Designing a nanobody against a FeoA domain protein

The target was a FeoA domain-containing protein from Proteinivoraceae, and the sequence used may cover just one domain of it. FeoA proteins are associated with bacterial uptake of ferrous iron.

Target sequence: MFLSDCKRGDKVEIVDITDNWGRTVVIPFGIVKGSKVICQAVIPNGPVVIKKGQGTIALGYPLASKILVKRRWG

Starting nanobody: QVQLQESGGGLVQAGGSLRLSCAASGRTFSDSWLGWYRQAPGKERELVATILSSGMTFYADSVRGRFTIARDNAKNTVYLQMNSLNPEDTAVYYCNAGLQRGLIIVIDGYWGQGTQVTVSS

Computed backbone of the complex, before any changes:
């Protein structure tokens, strides 16, 4: 599923960033394949807010719609 | 929403220097991260340099030691100083920016229109 498809409270792991632009932009913020994040807010066709560690990151829809994730349990 | 305008591109001989500028309207850069990216013909867009709101910088290995990113908060502008240019630096250079205040980071996915840099041998 894409990050833009997640719901508030979903615990997800980054599987792939399917756009090279998106992959390069997020590196300085520590968002790479294998990163574990929690979806905190999702606006339909709008930004996705995630938590990674102590940080809060809002990702615009163009980027969030190209980040492939899998749900994590436990 | 921030509007971004790149400038300072052009034609330069190998070994030469250029300084790119990225000016923003609608937001003060002191609360912003900014990245320079480039895309050569037939290649994917790649990161060149990033400056965070803290002043921390990140450089691609291919440009480390030759390029310097710096901000001028008084002019609401971020610069990319490019020294010791070689033909492999030929590309369209783009800037992208977003909000960064404390632990809150915004990446909105908007780009400038780009500025062409051409390095002749």
């Amino acid at each position: 599923m894409f990050l833009s498809d997640c719901k508030r409270g979903d615990k997800v792991e980054i599987v792939d960033i399917t756009d090279n632009w998106g992959r390069t932009v997020v590196i300085p913020f520590g968002i790479v394949k294998g990163s574990k994040v929690i979806c905190q807010a999702v606006i339909p066709n709008g930004p996705v807010v995630i938590k990674k560690g102590q940080g809060t990151i809002a990702l615009g829809y163009p980027l969030a719609s190209k980040i492939l994730v899998k749900r994590r349990w436990g | 929403q921030v509007q971004l305008q790149e400038s300072g591109g052009g034609l330069v001989q190998a070994g030469g220097s250029l300084r790119l500028s990225c000016a923003a309207s609608g937001r003060t850069f002191s609360d912003s991260w900014l990245g320079w990216y480039r895309q050569a013909p037939g290649k994917e867009r790649e990161l060149v340099a990033t400056i965070l709101s803290s002043g921390m910088t990140f450089y691609a290995d291919s440009v480390r030691g030759r390029f310097t990113i710096a901000r001028d908060n008084a002019k609401n502008t971020v610069y990319l100083q490019m020294n010791s240019l070689n033909p492999e630096d030929t590309a369209v250079y783009y800037c992208n920016a977003g909000l960064q205040r404390g632990l809150i980071i915004v990446i909105d996915g908007y780009w400038g229109q780009g500025t062409q840099v051409t390095v002749s041998s």

The site combined a mostly helical stretch of the target, from Asn20 to Phe29, with a strand from Gly55 to Leu59 and nearby helical Leu63. Residues are numbered sequentially along each chain, without an antibody numbering scheme.

All structures and all gains or losses in binding were computed, not measured. A script made each variant from the best design so far, called the parent, and only an improvement replaced it. The starting nanobody had no reliable modelled position on the target.

1. Against the parent, S54N and F58Y in CDR2, with I107G in CDR3, likely lost on predicted binding. They added polar groups to one loop and removed a hydrophobic side chain from the other. Neither design docked convincingly, so contacts could not explain the difference.

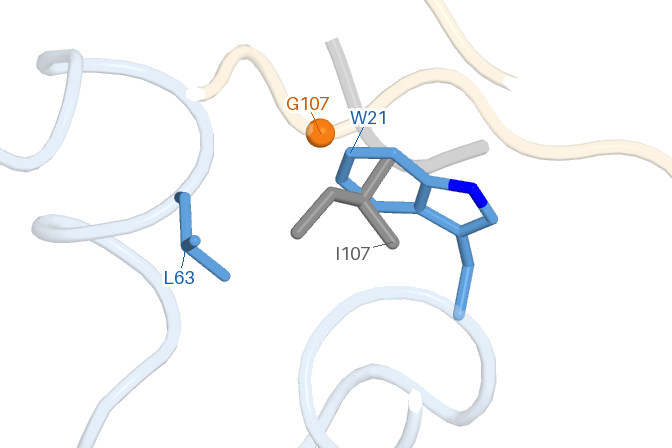
I107G near target Trp21 and Leu63, with the old binder laid onto the new pose; in the close-ups, old side chains are gray, new ones orange and target residues blue. Here and below, any dashes link polar atoms that lie close in one sampled model; the text goes by what most predictions agree on, which may be fewer bonds.

2. The L52F, F58I variant was predicted to associate more readily than the parent, and replaced it. A defined complex emerged, with CDR2's Phe52 against target Pro28 and Phe29, and its Ile58 against Pro28. Proline and phenylalanine rings offer good surfaces for nonpolar packing, which may explain the gain, though neither substitution was tested alone.

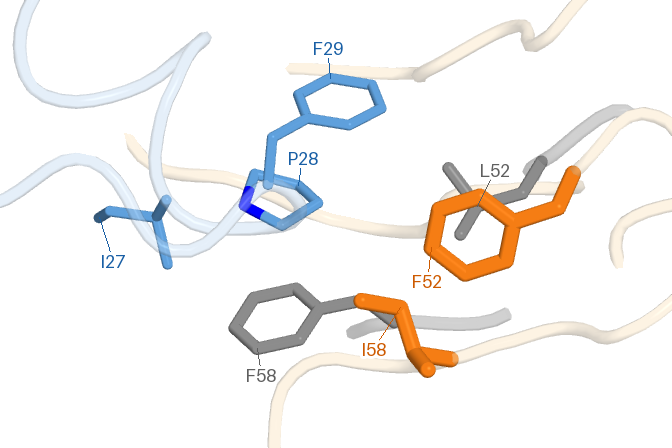
L52F and F58I beside target Ile27, Pro28 and Phe29.

3. With I107A introduced, binding was predicted to weaken sharply. The parent's Ile107 lay against target Val25, Phe29, Leu59 and Leu63, while its backbone hydrogen-bonded to Ala58 and Gly60. With alanine, the binder had no dependable placement, suggesting that this parent relied on the larger side chain in that hydrophobic patch.

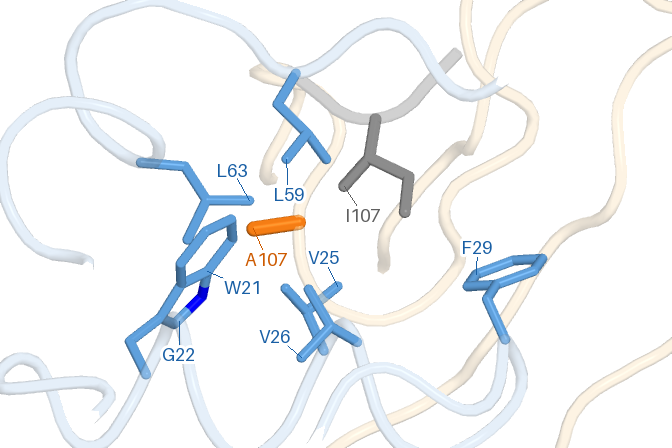
I107A laid onto the parent's pose, near target Val25, Phe29, Leu59 and Leu63.

4. The computed effect of M56R with I107A was strongly unfavorable. The binder's Met56, in CDR2, had made no lasting contact, and arginine there did not rescue the docking. Trimming Ile107 had already been enough to unsettle this parent, so little could be learned about the added charge.

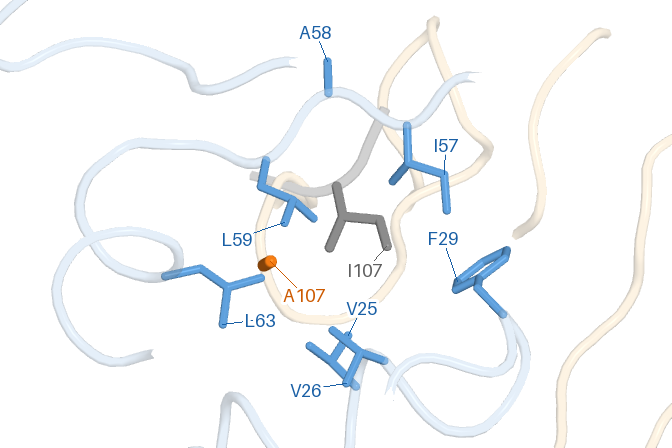
I107A overlaid on the parent's pose, with target Phe29, Ile57 and Leu59.

5. The I107W and Y110I substitutions seemed to hurt predicted binding badly. In CDR3, Ile107 had occupied the hydrophobic patch and Tyr110 had rested on target Pro62; the variant's position was uncertain. Tryptophan may have been too bulky, but losing the tyrosine ring could also have contributed.

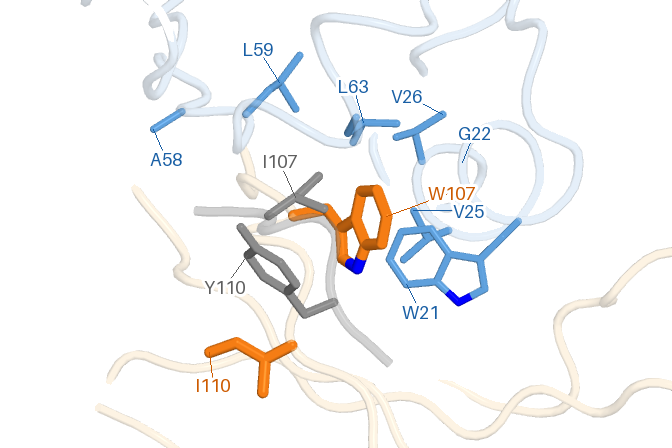
I107W and Y110I laid onto the parent's pose, near target Trp21, Val25 and Leu63.

6. Against the parent, I58K, L103T and I107A likely lost heavily on modelled binding. They replaced the binder's nonpolar contacts with target Pro28, Gln54 and the hydrophobic patch, respectively, and no trustworthy complex remained. Since I107A alone had done similar damage, the other substitutions could not be judged.

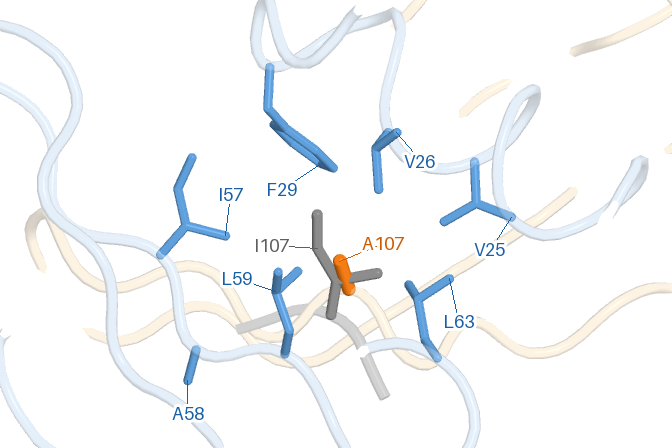
I107A among target Val25, Phe29, Leu59 and Leu63.

7. The I58K, L103T, I104M variant was predicted to bind more readily, and became the parent. Lys58 gave up the packing on target Pro28. In CDR3, Thr103 lost leucine's contact with target Gln54 but kept the backbone hydrogen bond to Thr56, and Met104 only grazed Thr56, as isoleucine had. The binder's Asn96 gained contact with target Val25. These contacts did not clearly explain the improvement.

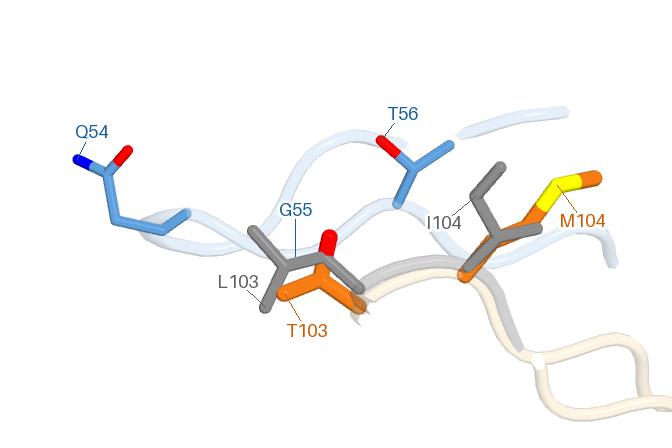
L103T and I104M alongside target Gln54, Gly55 and Thr56.

8. When T50Y, I105M and I107M were introduced, expected binding fell steeply and the docking became unreliable. CDR2's Thr50 had touched target Pro28, both isoleucines had packed on Phe29, and Ile105 had paired its backbone with Thr56 and Ala58. Tyrosine may have crowded the proline, or the flexible methionines may have braced CDR3 less well.

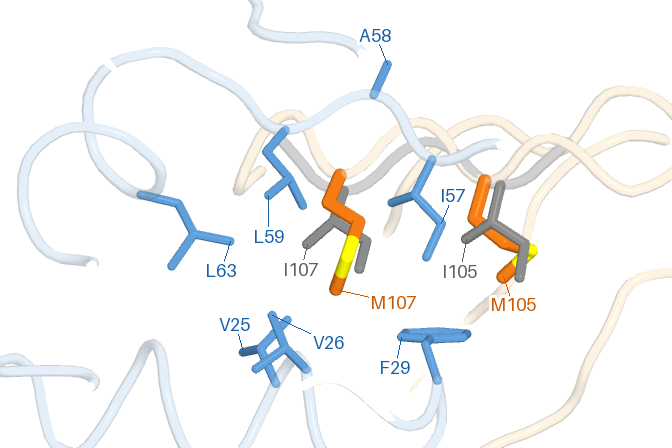
I107M and I105M near target Val25, Phe29 and Ile57.

9. On the current parent, I107A had a strongly favorable computed effect and was carried forward. Ala107 kept the packing on target Phe29 and Leu59 and the backbone bond to Ala58, but let go of Val25, Ile57, Leu63 and Gly60. Elsewhere, the binder's Lys58 now packed on target Pro28 and hydrogen-bonded to its backbone, and framework Tyr37 traded contact with Val25 for a bond to the Thr24 backbone. Framework Arg45 and Tyr94 lost their contacts with target Thr24 and Trp21, respectively.

The smaller side chain apparently let the nanobody settle differently, but only in this background. Variant 6 differed solely in having isoleucine instead of methionine at binder position 104, a dependence the contacts did not explain.

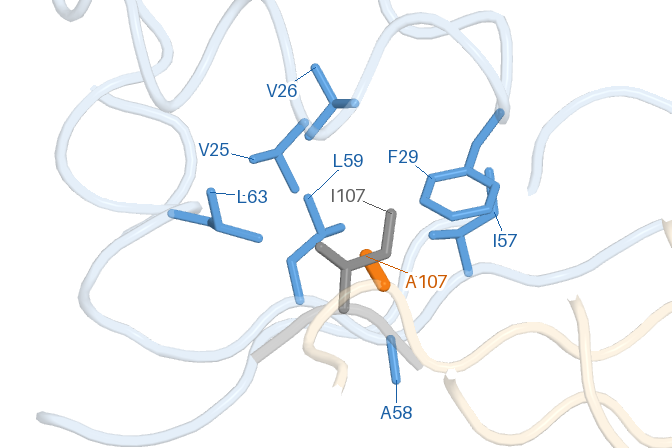
I107A with target Val25, Phe29, Ala58 and Leu59.

10. Together, M104F, V106I and D108E in CDR3 seemed to hurt predicted binding greatly. Phe104 packed more fully on target Thr56, and Ile106, like valine, only brushed Ala58. Glu108 lost aspartate's hydrogen bond to the target's Gly60 backbone, perhaps because it was too long. The binder's Lys58 also left Pro28, and Tyr37 swapped its Thr24 bond for packing on Val25. A new bond from framework Arg45 to target Asn20 evidently did not compensate.

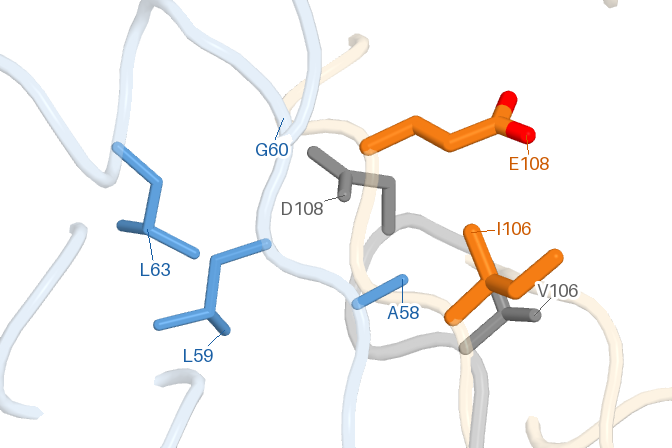
D108E and V106I near target Ala58, Leu59 and Gly60.

11. Against the parent, K58R, I105D and V106I likely lost by a wide margin in predicted binding. No convincing complex formed to show whether arginine could hold target Pro28 as lysine had. The binder's Val106 had been peripheral, whereas Ile105 had packed on target Phe29 and Ile57. Burying aspartate's charge there was a plausible cause, though not an isolated one.

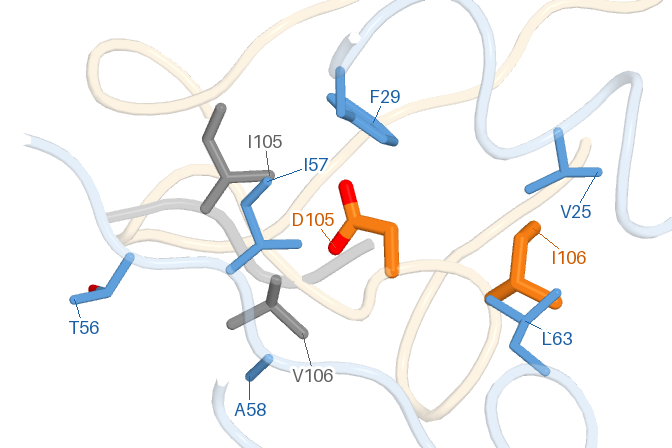
I105D and V106I laid onto the parent's pose, beside target Phe29, Ile57 and Ala58.

12. The T50D, M104L, A107R variant was predicted to associate far less readily, and its placement was unresolved. Binder position 104 had scarcely met the target, but the other substitutions put charges where Thr50 had touched target Pro28 and Ala107 had touched Phe29 and Leu59. Such nonpolar surfaces would probably offer little in return for stripping water from a charged group.

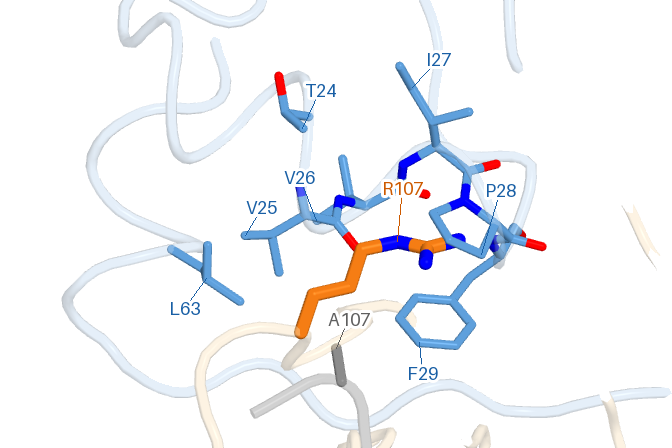
A107R overlaid on the parent's pose, near target Val25, Pro28 and Phe29.

13. With I105L and D108T introduced, modelled binding weakened greatly and the complex became uncertain. Leucine preserved hydrophobicity but moved the branch point of a side chain that had fitted against target Phe29 and Ile57. Threonine replaced the aspartate that had bonded to the Gly60 backbone. Either could have disturbed CDR3's fit along the strand.

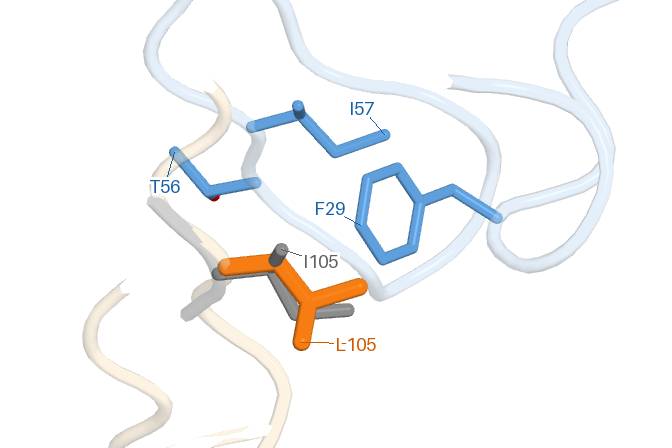
I105L beside target Phe29, Thr56 and Ile57.

14. The computed effect of K58Y with R101K was very unfavorable, leaving no credible binding position. CDR3's Arg101 had lacked a stable contact, so suspicion fell more on Lys58. Its flexible chain and amine suited packing on target Pro28 while bonding to its backbone, a combination that a rigid tyrosine might not reproduce.

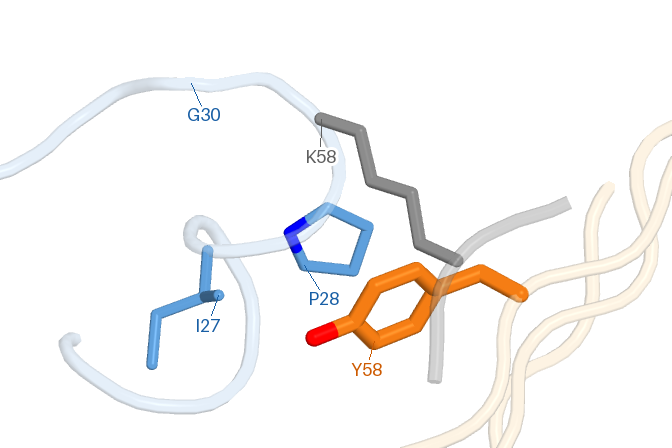
K58Y near target Ile27, Pro28 and Gly30.

15. The S32L, V106W and G109P substitutions seemed to help predicted binding, and were kept. Leu32 in CDR1 stayed clear of the target, as serine had. Trp106 packed on target Ala58, which valine had only skimmed, and Pro109 reached Val25, where glycine had made no lasting contact. The binder's Met104 settled onto target Thr56, while Ile105 lost Ile57 and Ala107 lost Leu59. Added nonpolar surface and a stiffer CDR3 may both have contributed.

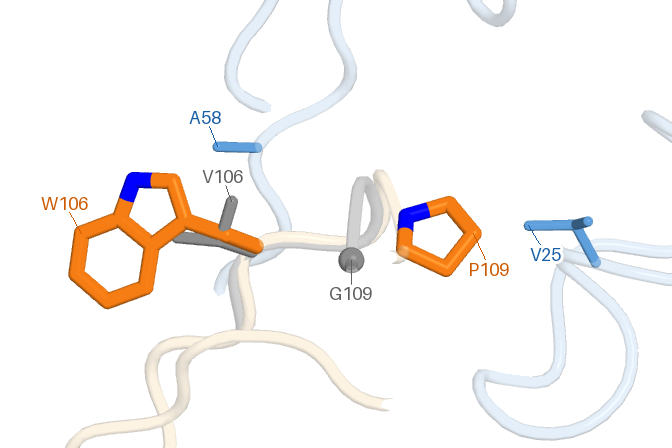
V106W and G109P with target Val25 and Ala58.

16. Against the parent, T50R and M104F likely lost substantially on computed binding. Arg50 still touched target Pro28, and Phe104 retained methionine's packing on Thr56 and Ala58, but the binder's Phe52 lost Pro28. The long arginine may have crowded its CDR2 neighbor, although phenylalanine at position 104 had also accompanied the decline in variant 10.

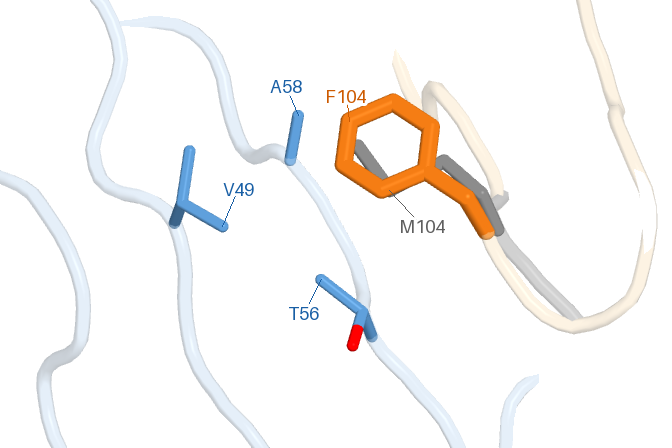
M104F near target Val49, Thr56 and Ala58.

Variant 15 was the best overall, with a confidently modelled interface and far better predicted binding than the start. It carried S32L, L52F, F58K, L103T, I104M, V106W, I107A and G109P.

Final nanobody: QVQLQESGGGLVQAGGSLRLSCAASGRTFSDLWLGWYRQAPGKERELVATIFSSGMTKYADSVRGRFTIARDNAKNTVYLQMNSLNPEDTAVYYCNAGLQRGTMIWADPYWGQGTQVTVSS

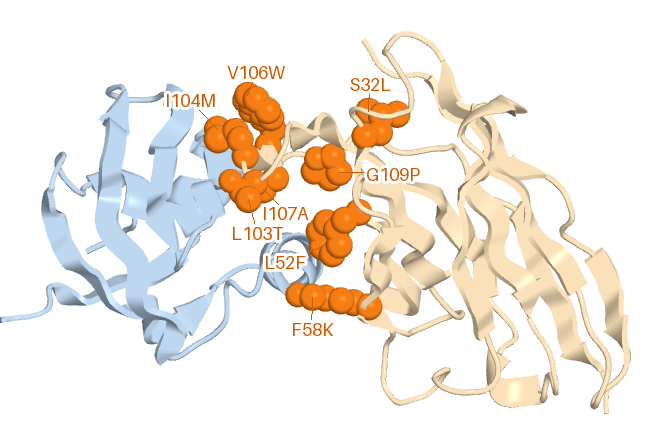
The final complex, with the target pale blue, the binder pale orange and side chains that differ from the start as orange spheres.

The predictions favored a CDR3 that ran along the target's strand, with the backbones of Thr103, Ile105 and Ala107 bonded to target Thr56 and Ala58, and Asp108 bonded to the Gly60 backbone. Nonpolar side chains surrounded this pairing: Met104 and Trp106 on the strand, Ile105 and Ala107 on target Phe29, and Pro109 on Val25. The preferred size at binder position 107 depended on context, with alanine favored only once Met104 was present.

On the helical side, the models favored a small Thr50, an aromatic Phe52 and a flexible, hydrogen-bonding Lys58 around target Pro28, supported by the binder's Leu47 on Pro28 and Trp33 on Phe29. Framework Tyr37 and Glu44 bonded to target Thr24 and Asn20, while Arg45 and Trp111 packed on Trp21.

The predictions argued against charge or extra bulk at binder positions 50 and 107, against phenylalanine at 104, and against replacing Ile105, Asp108 or the established Lys58. These cautions came from combined substitutions, so each remains tentative on its own.